Engineer: The target is the ribonuclease P protein component from Alphaproteobacteria.

Target sequence: MTEQALKLARITKRPDYLAVAGTRRKWVTPSFILQAMPGEGDSPPRAGFTVSKKVGKAVIRSRARRRLKEACRAILPQYGQAGWTYVLVGRPSSVEYDFVKMQADMKWALAKLHAGADLNSGKPQKTPQKSYKNRGNA

Starting minibinder: QESQKETNKDLAQIGKEYYKDSKKELKKFIKENKGKLGEKKFKKIEQQWINIIKEYKQFVKTFEKLSQ

Predicted complex (target, then binder):
């Protein structure tokens, strides 16, 4: 157990969510999208959570949000950067995706976004299957 | 610092697992789809897998160096 973990703060207000989305820094995983806004200083990393109505009814969205919060609390204090702000966007699989894999994907997404690399959005399509996402927006 | 080296070691291990899983998925994709998809579509998906596997290998090397 490392002793140098950062505390985690929360964002709740719409302008904060919009500011993070406006950076266009994101990494897509099978079970969530991680958005990041770089920052400076030694304040704790901040995190927000959003789950769209496309994921399901209120009970389902609450489960997805809770799972993302739990993974974030386990990972972000050690793998987040001081001064940075993050938003975790729920996806339909957030509800049931393997929790250990969700945590590993979060560690990886953080490393990718902190490196500033031009990013691939997660794993490629395994087979030609219907997209869960908005197909008309392709 | 010691905690950053441990974090980098963990990231290298995660990358190794992604690499292994991705190679298995590419082999499965080829076995299941060769001759069944249009050639252009097959090659496009195959190349996407090849590119992401190379990225995983690159990141593993990077984090292994940072973890020493």
């Amino acid at each position: 157990m490392t002793e140098q973990a950062l505390k985690l703060a929360r964002i709740t207000k719409r302008p904060d969510y919009l500011a993070v989305a406006g950076t266009r820094r994101k990494w897509v995983t099978p079970s969530f999208i991680l958005q990041a806004m770089p920052g400076e200083g030694d304040s704790p990393p901040r995190a927000g959570f959003t789950v769209s109505k496309k994921v399901g009814k209120a009970v389902i969205r609450s489960r997805a949000r809770r799972r993302l919060k739990e993974a974030c609390r386990a990972i972000l204090p050690q793998y987040g950067q001081a001064g940075w702000t993050y938003v975790l966007v729920g996806r339909p699989s957030s509800v049931e995706y393997d929790f250990v894999k969700m945590q590993a994907d979060m560690k990886w997404a953080l490393a990718k976004l902190h490196a500033g690399a031009d990013l691939n959005s997660g794993k490629p399509q395994k087979t030609p299957q219907k997209s869960y996402k908005n197909r008309g927006n392709a | 610092q010691e905690s950053q080296k441990e974090t980098n070691k963990d990231l290298a291990q995660i990358g190794k697992e992604y690499y292994k899983d991705s190679k298995k998925e590419l082999k499965k994709f080829i076995k299941e789809n060769k001759g069944k998809l249009g050639e252009k579509k097959f090659k496009k998906i195959e190349q996407q897998w090849i590119n992401i596997i190379k990225e995983y290998k690159q990141f593993v090397k990077t984090f292994e160096k940072l973890s020493q």

Analyst: Every structure and effect on binding here comes from computation, not experiment.

Engineer: The first step is T7->I, in the binder's first helix. Is that a stronger binder than the start, or a weaker one?

Analyst: A stronger one, by prediction. T7 hydrogen-bonds to target Q78 and rests against Y79. Isoleucine gives up the bond but packs against both, and the pose shifts. Nonpolar contact seems to suit this patch, and I7 is carried forward.

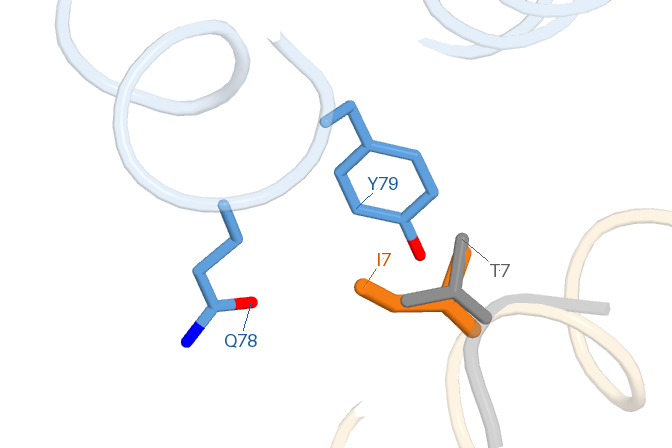
T7->I beside target Q78 and Y79, with the old side chain gray, the new one orange and target residues blue. Here and below, any dashes link polar atoms that lie close in one sampled model; some don't hold up in repeat predictions, and the text doesn't count them.

Engineer: How does Y56->L, in the second helix, affect the bound state?

Analyst: It is predicted to be greatly destabilised. Y56 lies against target W108, and the leucine variant has no reliable pose. Leucine probably cannot replace the broad aromatic surface, so Y56 stays.

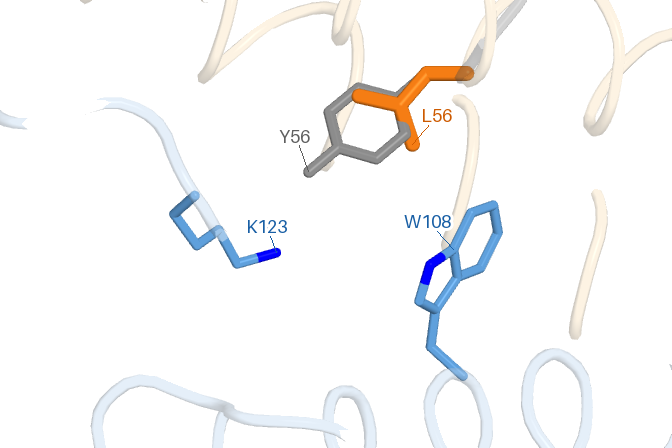
Y56->L laid onto the earlier design's pose, with target W108 and K123.

Engineer: Would F59->Y, a turn further along, bind more weakly than the running best, or more strongly?

Analyst: Far more weakly, the prediction says. F59 contacts target W108 and K112, while the tyrosine variant cannot be placed with confidence. The added hydroxyl may fit poorly there, but that is an inference.

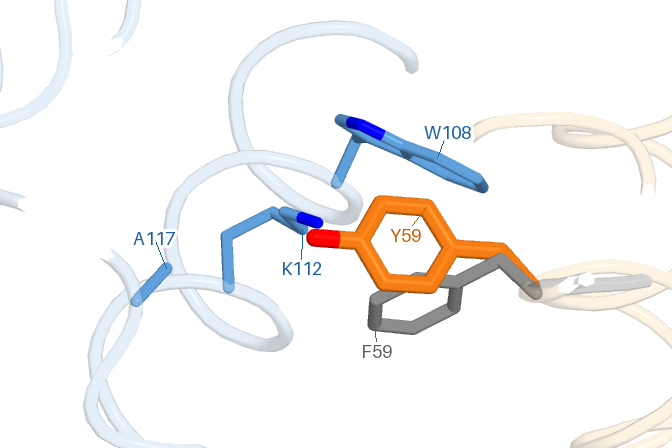
F59->Y overlaid on the earlier pose, with target W108, K112 and A117.

Engineer: Does Y56->V leave binding unchanged?

Analyst: No, predicted binding falls sharply, again without a dependable pose. Both smaller aliphatic replacements fare badly, which suggests that target W108 needs the reach or ring of the binder's tyrosine.

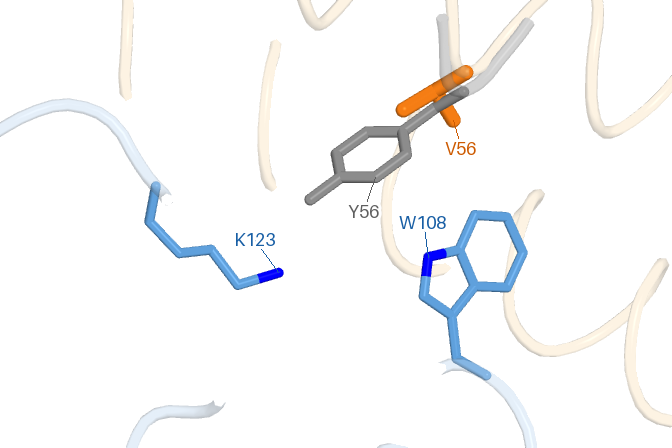
Y56->V placed on the earlier pose, near target W108 and K123.

Engineer: Which describes D10->T in the first helix: a stronger binder or a weaker one?

Analyst: A much weaker one, as modelled. D10 hydrogen-bonds to target Y79 and forms a salt bridge with K107. The threonine variant has no trustworthy pose, plausibly because a neutral side chain cannot serve both partners. D10 stays.

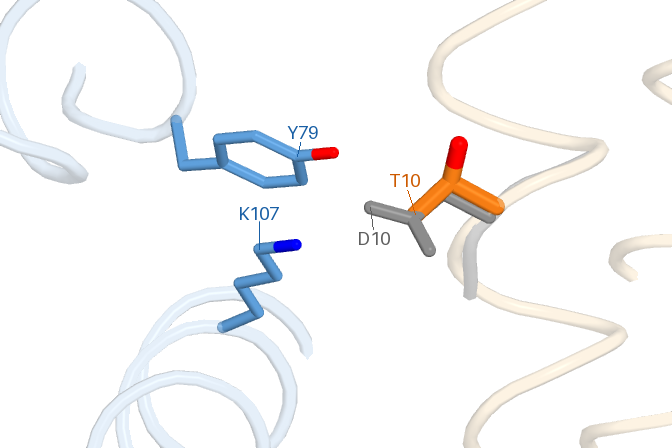
D10->T laid onto the earlier pose, with target Y79 and K107.

Engineer: What does E2->L, in the binder's N-terminal loop, do to the bound state?

Analyst: It is predicted to stabilise it. E2 has no lasting contact, whereas in a shifted pose L2 packs against target Q78 and Y79 and its backbone hydrogen-bonds to Q78. Leucine apparently extends the nonpolar cover that I7 gives this patch, and it joins the running best.

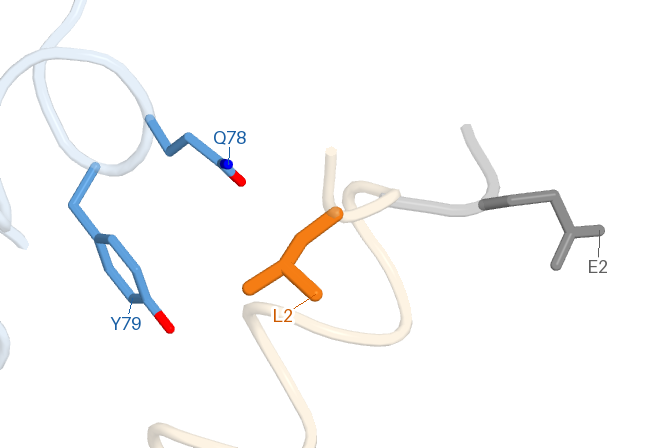
E2->L with target Q78 and Y79, the old binder laid onto the new pose.

Engineer: Would E25->L, later in the first helix, weaken or strengthen binding?

Analyst: Probably neither; the predictions are roughly equal. E25 touches target K126, while leucine finds no steady partner as the pose moves. That loop contact looks dispensable, and the edit is not kept.

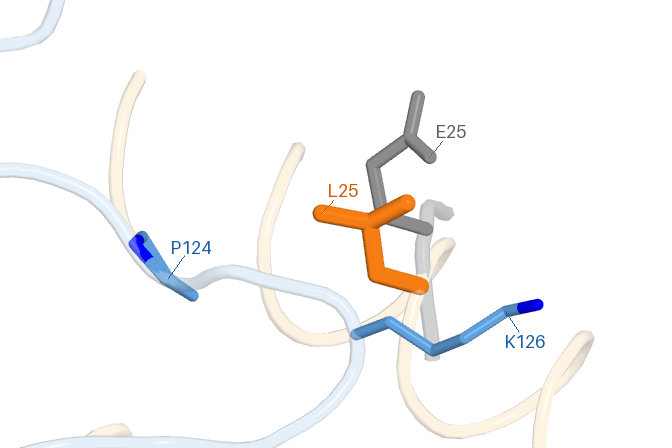
E25->L near target P124 and K126.

Engineer: Is binding the same after L2->V?

Analyst: No, computed binding goes down. The pose shifts, and valine still touches target Q78 but loses the backbone hydrogen bond and the Y79 contact. Leucine's extra length seems to matter, so L2 remains.

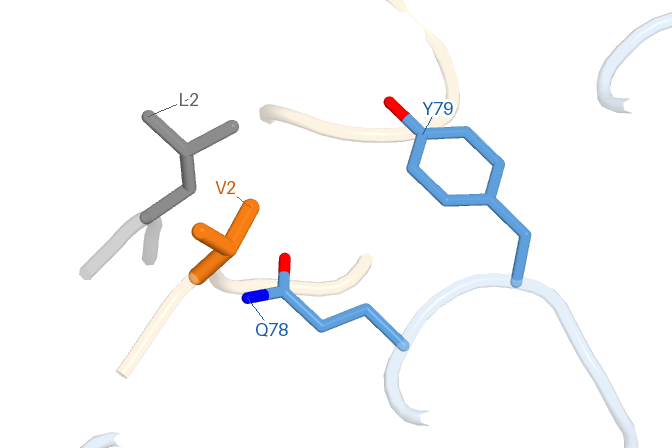
L2->V beside target Q78 and Y79.

Engineer: Does K41->V, in the second helix, make a stronger binder or a weaker one?

Analyst: Neither; it is expected to bind equivalently. Neither side chain engages the target consistently. The pose adjusts and binder Q48 meets target P128, with no evident benefit, so K41 stays.

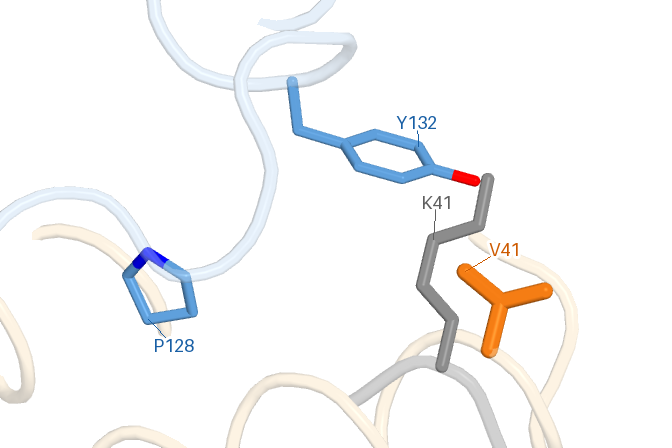
K41->V with target P128 and Y132.

Engineer: How would you characterise the effect of L37->K, in the loop between the binder's helices?

Analyst: The modelled bound state is about as stable as before. Position 37 has no regular partner either way. In the altered pose, binder E25 reaches target K130, and binder F29 and K36 reach target Y132. These contacts seem to add little, and the running best stands.

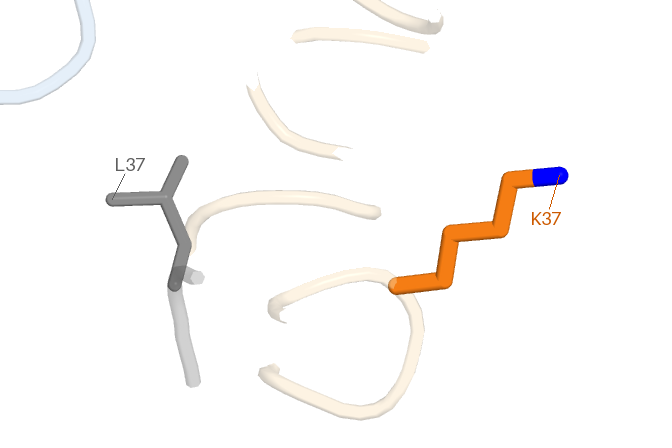
L37->K with the old binder laid onto the new pose and no target residue close enough to draw.

Engineer: Would W49->K, in the second helix, bind less tightly or more?

Analyst: About equally, by prediction. W49 leans on target P124, and lysine holds no contact in the shifted pose. Losing so large a ring without penalty suggests that the contact is peripheral. The edit is not adopted.

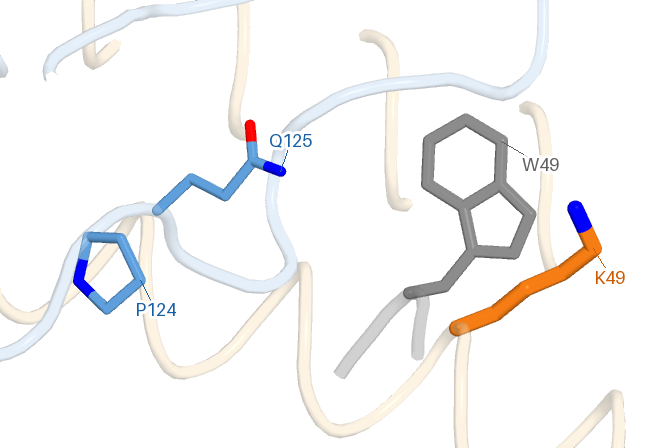
W49->K near target P124 and Q125.

Engineer: Does F59->D leave binding unchanged?

Analyst: No, predicted binding rises greatly. In the running best, F59 packs against target W108, A111 and K112. Aspartate still touches W108 and forms a salt bridge with K112. The pose shifts, bringing binder L11 and F63 onto W108 too.

Given how poorly tyrosine fares here, a short acidic side chain may both pair with the lysine and leave its neighbours room to close around the tryptophan. D59 is carried forward.

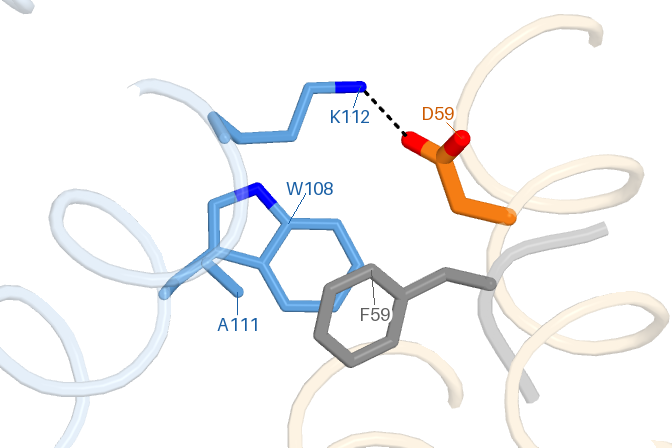
F59->D among target W108, A111 and K112.

Engineer: Is the E17->S variant, in the first helix, stronger or weaker than this running best?

Analyst: Neither, as computed. Glutamate and serine both lack a persistent target contact. Binder L37 picks up target Y132 to no apparent advantage, and E17 stays.

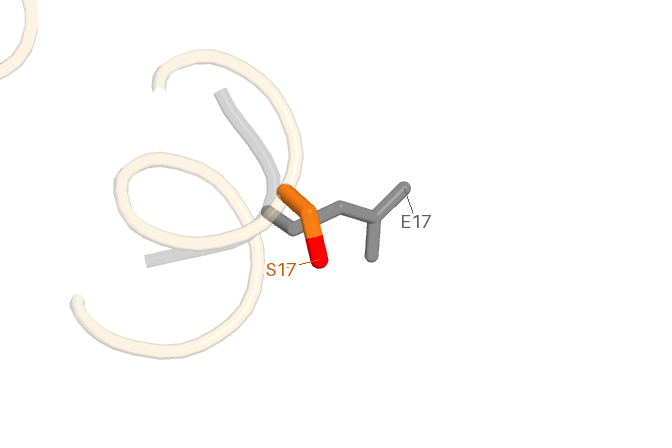
E17->S, with no target residue near enough to be shown.

Engineer: What is the impact of G15->L, also in the first helix, on the bound state?

Analyst: It is strongly destabilised in the prediction. G15 only grazes target W108. Leucine packs against that ring, but binder I14 loses its own contact with it. The added bulk probably disrupts the close fit around W108, so glycine is retained.

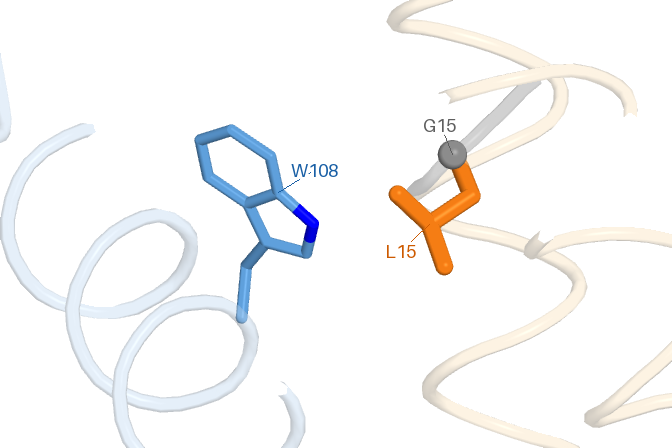
G15->L beside target W108.

Engineer: Would K44->E, in the second helix, bind more weakly or more strongly?

Analyst: Probably neither; modelled binding is similar. Neither residue has a stable target partner, which may be why reversing the charge matters little. Binder F29 gains a contact with target Y132, but the edit is not kept.

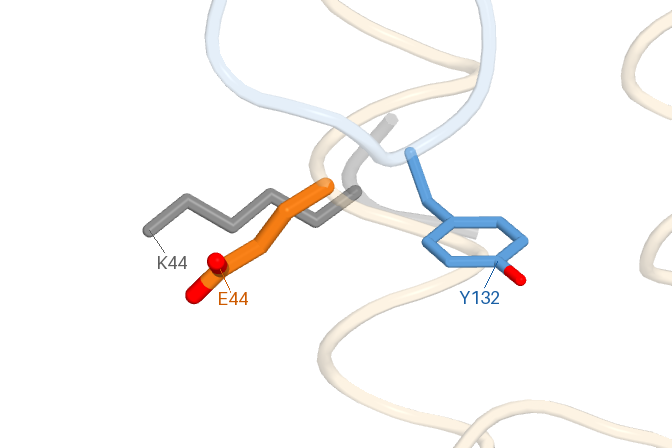
K44->E with target Y132.

Engineer: Does binding stay the same with I52->F, in the same helix?

Analyst: Yes, it is predicted to be essentially unchanged. I52 touches target P128. After a pose shift, phenylalanine touches both K126 and P128, and binder Y56 also reaches P128. More contact with this target loop again seems to bring little, so I52 remains.

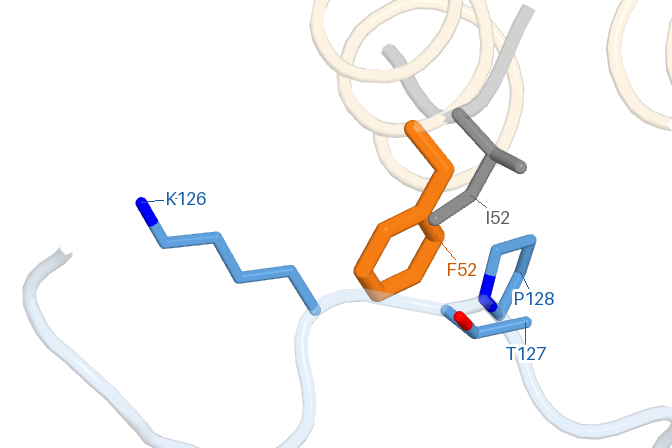
I52->F beside target K126, T127 and P128.

Engineer: Which better describes W49->Y: a stronger binder or a weaker one?

Analyst: Neither; computed binding is equivalent. W49 now rests on target P128, and tyrosine loses that contact as the pose moves. As with lysine, the loss appears unimportant, and W49 stays.

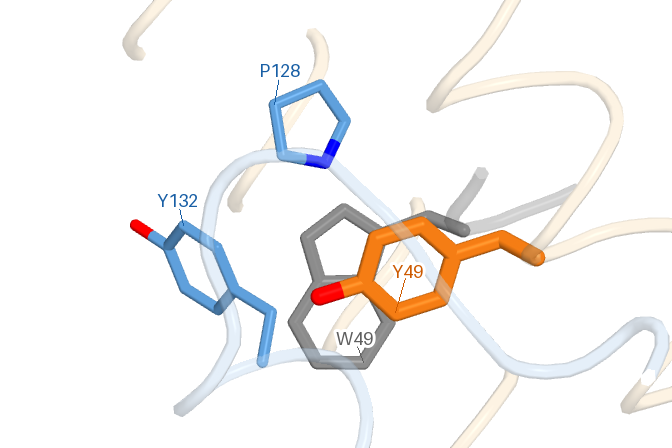
W49->Y near target P128 and Y132.

Engineer: Which design is best overall?

Analyst: The one carrying E2->L, T7->I and F59->D. It is predicted to bind far better than the start, with a confidently modelled interface.

Its sequence: QLSQKEINKDLAQIGKEYYKDSKKELKKFIKENKGKLGEKKFKKIEQQWINIIKEYKQDVKTFEKLSQ

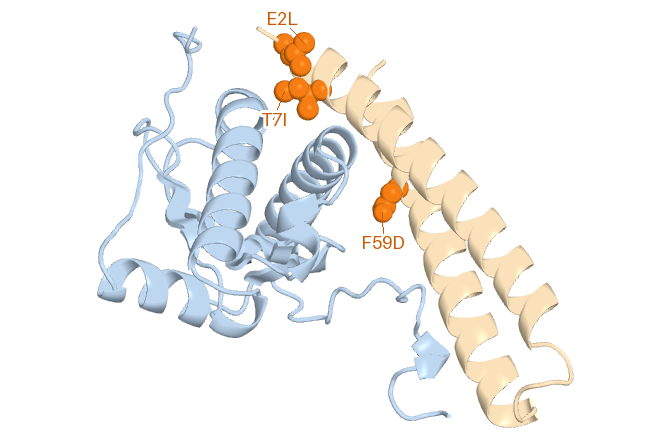
The whole final complex, with the target pale blue, the binder pale orange and side chains that differ from the start as orange spheres.

Engineer: What does this target want from a binder?

Analyst: The predictions favor a close fit around target W108, with tyrosine at binder position 56, glycine at 15, and aspartate at 59 to pair with target K112. Binder L11, I14, Y18 and F63 also surround that ring, and Y18 hydrogen-bonds to target D105, though no edit tests those positions. At target Q78 and Y79, the favored side chains are nonpolar: leucine at binder position 2 and isoleucine at 7. Binder D10 supplies the carboxylate linking target Y79 and K107.

The predictions argue against smaller aliphatic residues at 56, bulk at 15, an aromatic ring at 59, removing the charge at 10 and shortening L2. They show little reward for extra contacts with the target's C-terminal stretch, from P124 to Y132.